The starting design is a 113-residue nanobody directed at an acyl carrier protein from Alphaproteobacteria. It has no reliably predicted position on the target. All structures and effects here come from comparing computed models of the complex, and none is measured.

Target sequence: MTEAEIIDRIEALVRDELDDDAISIQRSTRAVDVPGWDSLAHVRIVVAIERAFGVRFPMSAIGDVRDVGGLVDLIRRTA

Starting nanobody: QVQLQESGGGLVQPGGSLRLSCAASGTITGLYRAGWYRQAPGKERELVASIRSSGRTKYAESVEGRFTISRDNVKNTLYLQMNSLKPEDTAMYYCRDDFDRSWGQGTQVTVSS

A model of the two together, with the target as the first chain:
């Protein structure tokens, strides 16, 4: 999958998890920039990504992700 | 990639009921936002009902109170219970997984006396 395809899929997961179909994301998007993406939501979103992409992230990686680009890189590295 | 198979359509009289099923298979499940859409001849495909991973549902105004969307995460199956069917409900019904962006083949529902 291309980065753009991965971001598109992450966007769908975030919209579902936060119950907000108006959310747009890009590589530079940070969780603090997205309404409702708090620390609890972050864990849920990461778990949703693991399940959807068939990957398992190290526990430390969950807390270290700073933006959507970090999620993309983590998915590609772990896949 | 998810593969979707709709079933449960048919011919029914006005006021009747049908239950549609959508079996999801492949590498992921229908655990994300999923929905039922319908398309009558010469019309655009329209959302009928959707369900989020949380279980929250939304319905088109024309079907609210008559249709119920539900999901069985163990069987990886999406359902649409259709009660009090009307001739204007006649359409091809499709399920869709919002994550995978895929459509099923559709199942025909025809409401006619």
């Amino acid at each position: 999958m291309t980065e753009a395809e991965i971001i598109d899929r992450i966007e769908a997961l975030v919209r579902d998890e936060l119950d907000d179909d108006a959310i747009s994301i890009q590589r530079s998007t940070r969780a603090v920039d997205v309404p409702g993406w708090d620390s609890l939501a972050h864990v849920r979103i990461v778990v949703a990504i693991e399940r959807a992409f068939g990957v398992r992230f190290p526990m430390s990686a969950i807390g270290d992700v700073r933006d959507v680009g970090g999620l993309v890189d983590l998915i590609r590295r772990t896949a | 990639q998810v593969q979707l198979q709709e079933s449960g359509g048919g011919l029914v009289q006005p006021g009747g009921s049908l239950r549609l099923s959508c079996a999801a298979s492949g590498t992921i499940t229908g655990l994300y936002r999923a929905g039922w859409y319908r398309q009558a001849p010469g019309k655009e495909r329209e959302l009928v009902a959707s369900i989020r991973s949380s279980g929250r549902t939304k319905y088109a105004e024309s079907v609210e109170g008559r249709f119920t969307i539900s999901r069985d995460n163990v069987k990886n199956t999406l359902y649409l219970q259709m009660n009090s069917l009307k001739p204007e409900d006649t359409a091809m019904y499709y399920c869709r997984d919002d994550f995978d962006r895929s459509w099923g083949q559709g199942t025909q529902v025809t409401v006619s006396s």

Residues are numbered sequentially along each chain, without an antibody numbering scheme. Each round mutates the baseline, the best design so far.

## Round 1: Arg33Ile/Arg52Tyr/Ser53Lys

By the model's reckoning, the Arg33Ile/Arg52Tyr/Ser53Lys variant is a weaker binder than the baseline. It trades arginines in CDR1 and CDR2 for uncharged side chains and adds a CDR2 lysine. Neither design docks convincingly, so contacts cannot explain the loss.

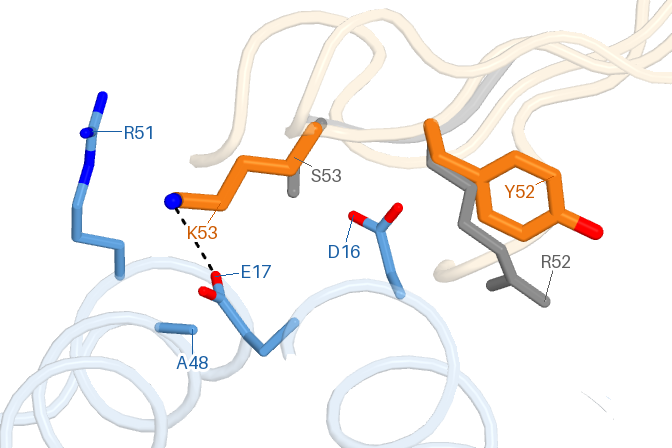
Arg52Tyr/Ser53Lys with target Asp16, Glu17, Ala48 and Arg51, the old binder laid onto the new pose; old side chains are gray, new ones orange and target residues blue. Here and below, any dashes link polar atoms that lie close in one sampled model; the discussion ignores those that don't recur across predictions.

## Round 2: Tyr32Arg

With Tyr32Arg, the nanobody is predicted to bind more loosely. A flexible positive side chain replaces a CDR1 aromatic ring, and the pose remains too uncertain to show why this costs binding.

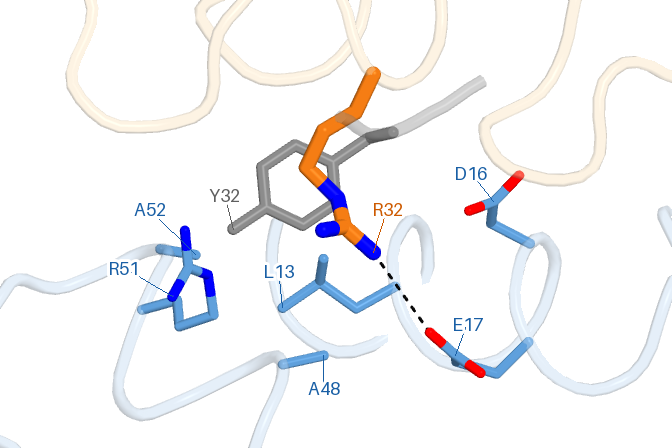
Tyr32Arg with target Leu13, Asp16, Glu17 and Ala52.

## Round 3: Tyr32Asp/Ser53Gly/Arg56Lys

In the Tyr32Asp/Ser53Gly/Arg56Lys variant, modelled recognition of the target is poorer. CDR1 gains a negative charge, while CDR2 loses a hydroxyl and swaps one basic residue for another. No reliable pose emerges, and the effects cannot be separated.

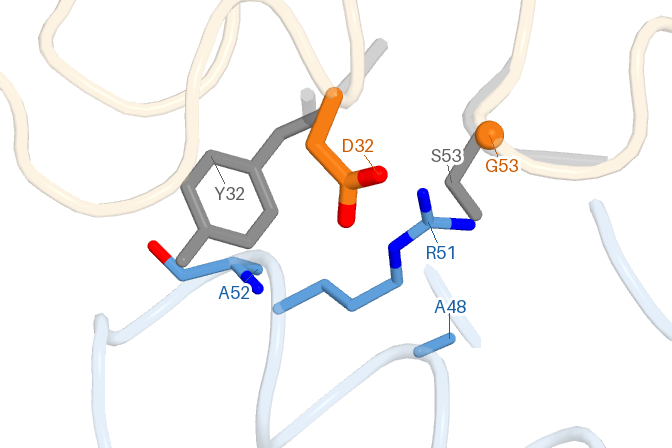
Tyr32Asp/Ser53Gly with target Ala48, Arg51 and Ala52, the old binder laid onto the new pose.

## Round 4: Arg101Lys

The Arg101Lys change is predicted to be about neutral for binding. This CDR3 position keeps its positive charge and, previously unplaced, now forms a salt bridge with target Asp8. A plausible contact need not bring a gain, and the baseline stays.

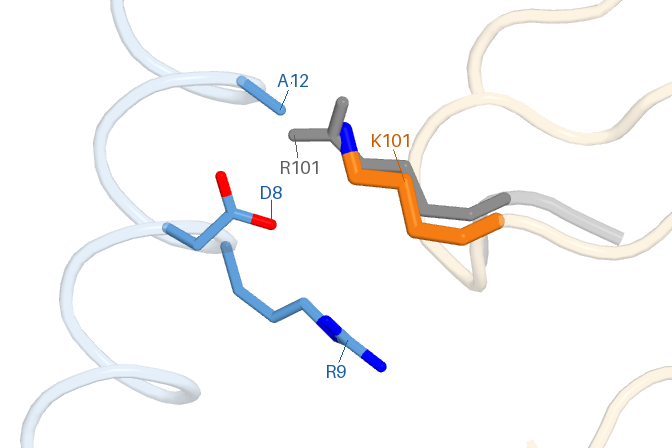
Arg101Lys with target Asp8, Arg9 and Ala12.

## Round 5: Arg52Lys/Arg56Val/Phe99Ile

Following Arg52Lys/Arg56Val/Phe99Ile, the complex shows impaired binding in the model. CDR2 loses a positive charge and CDR3 an aromatic ring, but there are no trustworthy contacts to say which change matters.

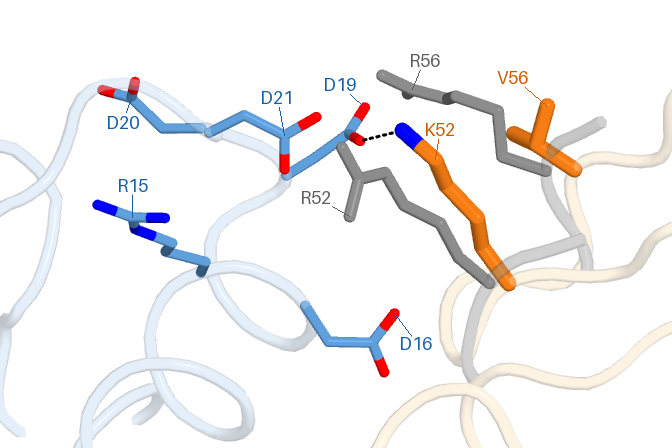
Arg52Lys/Arg56Val with target Asp16, Asp19, Asp20 and Asp21.

## Round 6: Arg56Asn

Arg56Asn gives essentially no change in predicted binding. The neutral CDR2 amide only grazes target Asp19, where the arginine had no settled placement. The charge seems dispensable in this poorly docked background, but with nothing gained, the baseline keeps Arg56.

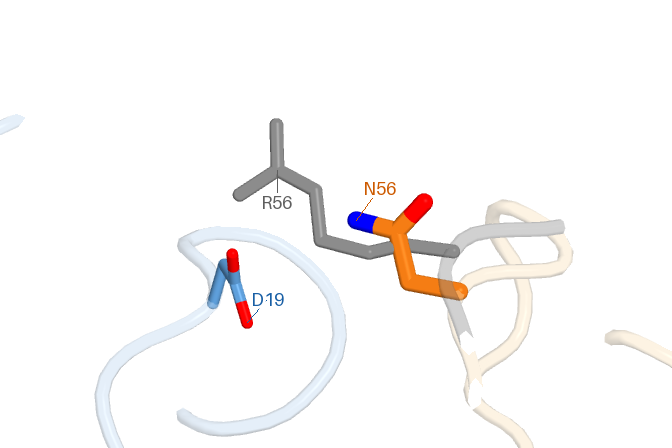
Arg56Asn with target Asp19.

## Round 7: Thr29Trp/Arg33Tyr/Ser53Tyr

The Thr29Trp/Arg33Tyr/Ser53Tyr variant is computed to be a weaker binder than the baseline. Large rings in CDR1 and CDR2 offer more surface to bury, yet the nanobody still finds no definite position, leaving the cause open.

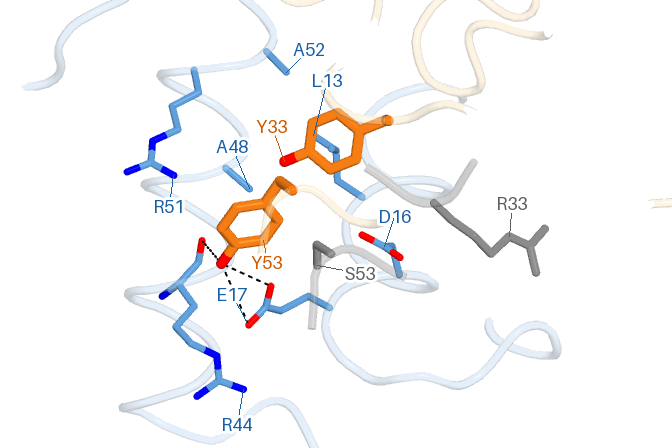
Arg33Tyr/Ser53Tyr with target Leu13, Asp16, Glu17 and Arg51.

## Round 8: Phe99Ser

With Phe99Ser, the nanobody is expected to hold the target more loosely. Docking is uncertain before and after, but this lone mutation suggests that the large hydrophobic side chain in CDR3 supplies something a small polar one cannot.

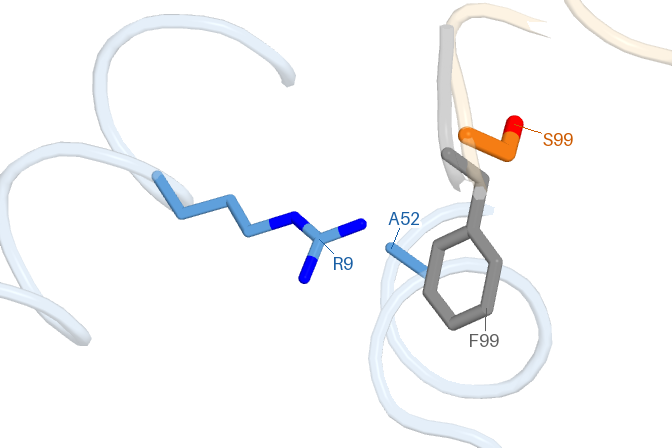
Phe99Ser with target Arg9 and Ala52, the old binder laid onto the new pose.

## Round 9: Phe99Tyr

In the Phe99Tyr variant, predicted recognition is poorer. The ring stays and merely gains a hydroxyl, so aromatic character alone is apparently not enough. The unresolved pose cannot show what the hydroxyl disturbs.

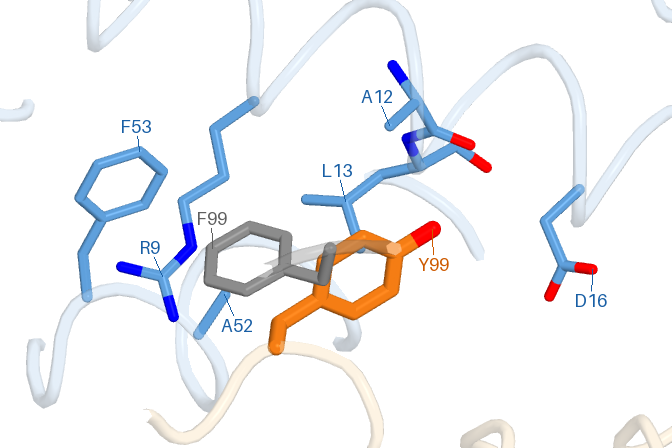
Phe99Tyr with target Arg9, Leu13, Ala52 and Phe53.

## Round 10: Leu31Ser

The Leu31Ser change helps binding in the model. The nanobody now takes a defined pose, with Ser31 in CDR1 resting against target Ala48. A smaller, more polar side chain may let the loop settle, though the leucine had no reliable contacts for comparison. Ser31 enters the baseline.

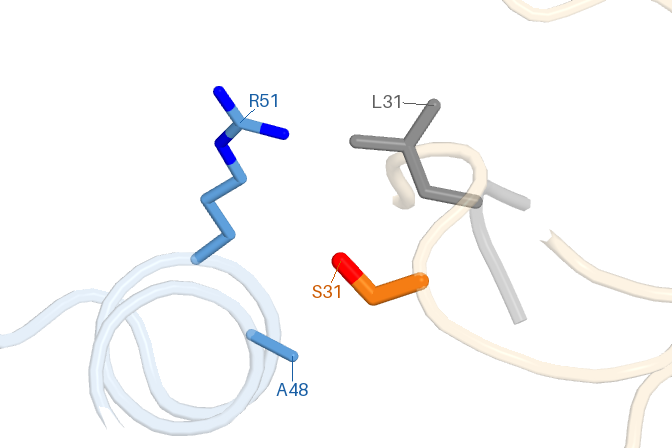
Leu31Ser with target Ala48 and Arg51, the old binder laid onto the new pose.

## Round 11: Phe99Leu

Following Phe99Leu, the complex shows reduced predicted binding. In the baseline, binder Phe99 packs against target Arg9, Ala52 and Phe53 and makes a backbone hydrogen bond to Arg9. With leucine, the pose becomes uncertain. Since serine and tyrosine also fall short, this patch probably favors a flat, wholly nonpolar ring.

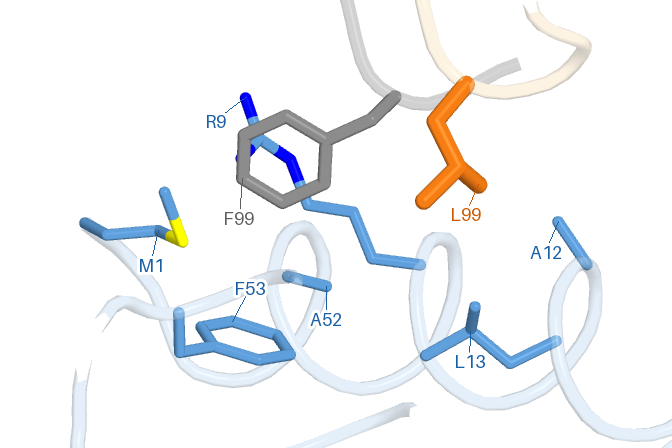
Phe99Leu with target Arg9, Leu13, Ala52 and Phe53.

## Round 12: Arg33Thr

Arg33Thr makes a better binder, as modelled. The CDR1 arginine formed a salt bridge with target Asp21; threonine instead lies against target Asp16, with both backbone and side-chain hydrogen bonding. Binder Lys58 gains salt bridges to target Asp19 and Asp21. Meanwhile, binder Ser31 leaves target Ala48, and binder Tyr32 loses its packing and hydrogen bond with target Arg9.

A short hydroxyl side chain seems to suit Asp16 while leaving the target's acidic loop to CDR2. Thr33 is carried forward.

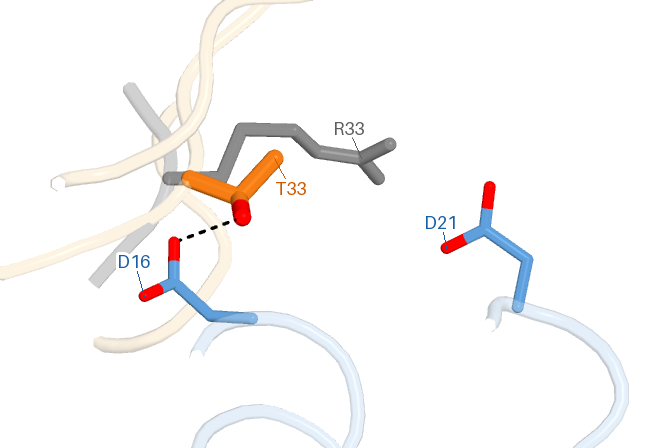
Arg33Thr with target Asp16 and Asp21.

## Round 13: Arg52Gly

By the model's reckoning, the Arg52Gly variant binds more weakly than the baseline. In CDR2, Arg52 packs against target Asp16 and Asp19 and forms salt bridges with Asp19 and Asp21, whereas glycine only brushes Asp16.

The pose shifts: binder Thr33 loses its hydrogen bonds to Asp16, and binder Tyr32 moves from target Ala52 back to target Arg9. Binder Ser31 meets target Arg51, but evidently without compensating. The long, positive arginine appears to anchor the arrangement.

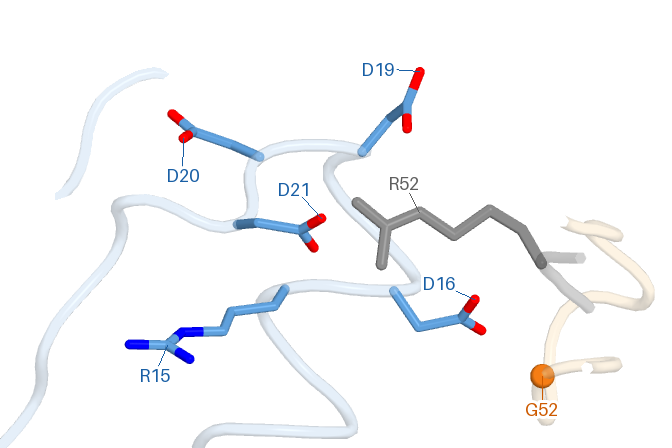
Arg52Gly with target Asp16, Asp19, Asp20 and Asp21.

## Round 14: Tyr32Met

With Tyr32Met, the nanobody is predicted to bind much like the baseline. Tyrosine packs against target Leu13 and Ala52; methionine keeps only Leu13, while binder Phe99 picks up target Met1. A large uncharged side chain seems sufficient here even without a ring. Tyr32 stays.

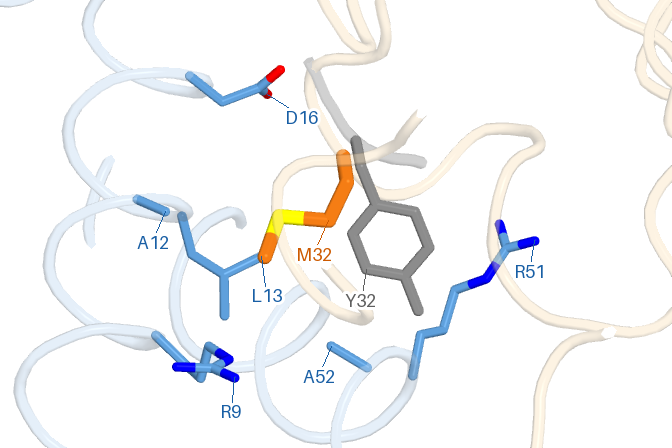
Tyr32Met with target Leu13, Asp16, Arg51 and Ala52.

## Round 15: Tyr32Trp/Asp100Asn/Arg101Ala

In the Tyr32Trp/Asp100Asn/Arg101Ala variant, computed recognition is better. Binder Trp32 keeps the contact with target Ala52, while target Leu13 now packs against binder Phe99 instead. In CDR3, Asn100 lightly touches target Arg9, where the aspartate had no stable partner.

Ala101 makes no lasting contact. This gives up the arginine's salt bridge and hydrogen bond to target Asp8 and its packing on target Arg9, but also removes a positive charge close to Arg9. Binder Phe99 loses its hydrogen bond to Arg9, and binder Arg56 its packing on target Asp19.

Less repulsion or better hydrophobic packing could explain the gain, but no mutation can be credited alone. All three join the baseline.

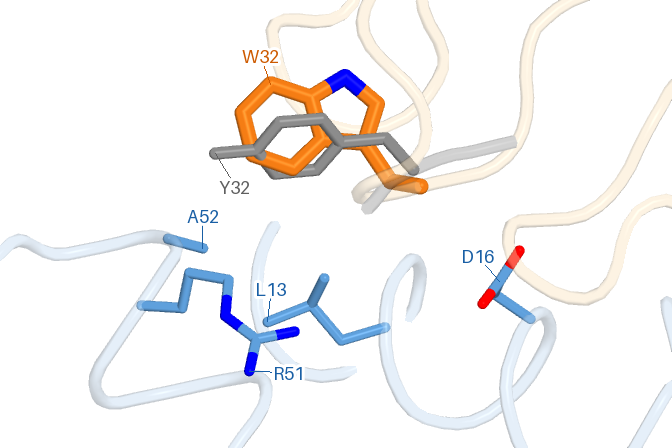
Tyr32Trp with target Leu13, Asp16, Arg51 and Ala52.

## Round 16: Thr33Ala/Arg52Lys/Asn100Arg

The Thr33Ala/Arg52Lys/Asn100Arg change severely hurts predicted binding, and the defined pose disappears. Alanine lacks the hydroxyl that bonded to target Asp16. Lysine keeps the charge but not arginine's broad, forked end for engaging target Asp19 and Asp21. Binder Arg100 puts positive charge at a position that bordered target Arg9. Any of these may contribute.

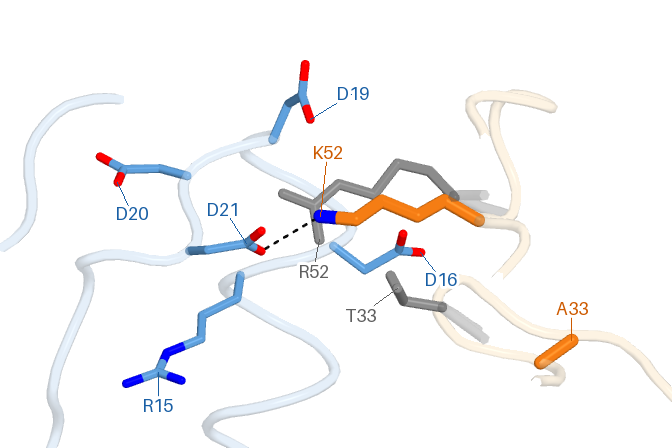
Thr33Ala/Arg52Lys with target Asp16, Asp19, Asp20 and Asp21.

## Round 17: Phe99Pro

Following Phe99Pro, the complex shows greatly impaired binding in the model and no longer docks reliably. Binder Phe99 was packed against target Arg9, Leu13, Ala52 and Phe53. Like the other replacements, proline presumably cannot reproduce that fit, and its rigid backbone may also distort CDR3.

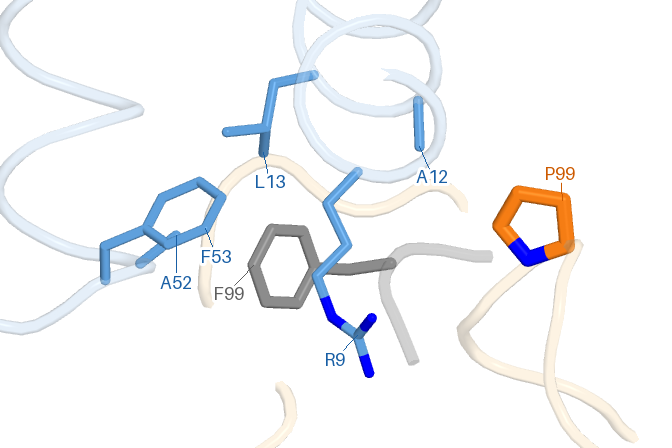
Phe99Pro with target Arg9, Leu13, Ala52 and Phe53, the variant laid onto the earlier design's pose.

## Round 18: Arg56Leu/Lys58Thr/Asn100Asp

Arg56Leu/Lys58Thr/Asn100Asp gives a far worse predicted binder with no dependable pose. The CDR2 salt bridges from Arg56 to target Asp19 and from Lys58 to target Asp21 are removed, and position 100, which grazed target Arg9, turns acidic again. Lost attraction to the acidic loop is a likely cause, though Arg56Asn was tolerated in the starting design and these mutations are not tested separately.

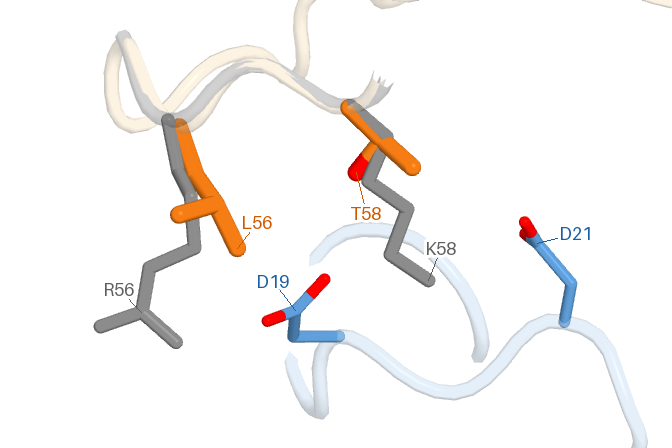
Arg56Leu/Lys58Thr with target Asp19 and Asp21, the variant laid onto the earlier design's pose.

## What the target asks of a binder

The best design is the round 15 baseline, Leu31Ser/Tyr32Trp/Arg33Thr/Asp100Asn/Arg101Ala. Its predicted binding is far better than that of the starting design, although the modelled interface is only moderately certain.

Final nanobody: QVQLQESGGGLVQPGGSLRLSCAASGTITGSWTAGWYRQAPGKERELVASIRSSGRTKYAESVEGRFTISRDNVKNTLYLQMNSLKPEDTAMYYCRDDFNASWGQGTQVTVSS

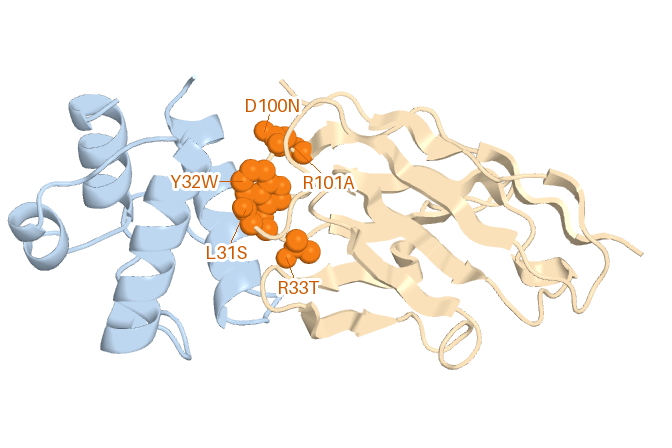
The whole final complex, with the target pale blue, the binder pale orange and side chains that differ from the start as orange spheres.

The predictions favor a binder that pairs hydrophobic packing with polar contacts. On the target's helices, the patch of Arg9, Leu13, Ala52 and Phe53 prefers phenylalanine at binder position 99, with a large uncharged residue such as tryptophan at 32. Target Asp16 takes hydrogen bonds from the short hydroxyl-bearing binder residues Thr33 and Ser53. Target Asp19 and Asp21, in the loop, call for positive CDR2 side chains: most clearly Arg52, supported by Arg56 and Lys58. Serine is preferred to leucine at binder position 31, although it makes no final contact.

The models argue against replacing binder Phe99, even conservatively, or stripping positive charge from CDR2. More tentatively, they favor avoiding charge at binder position 32 and keeping positions 100 and 101 neutral near target Arg9.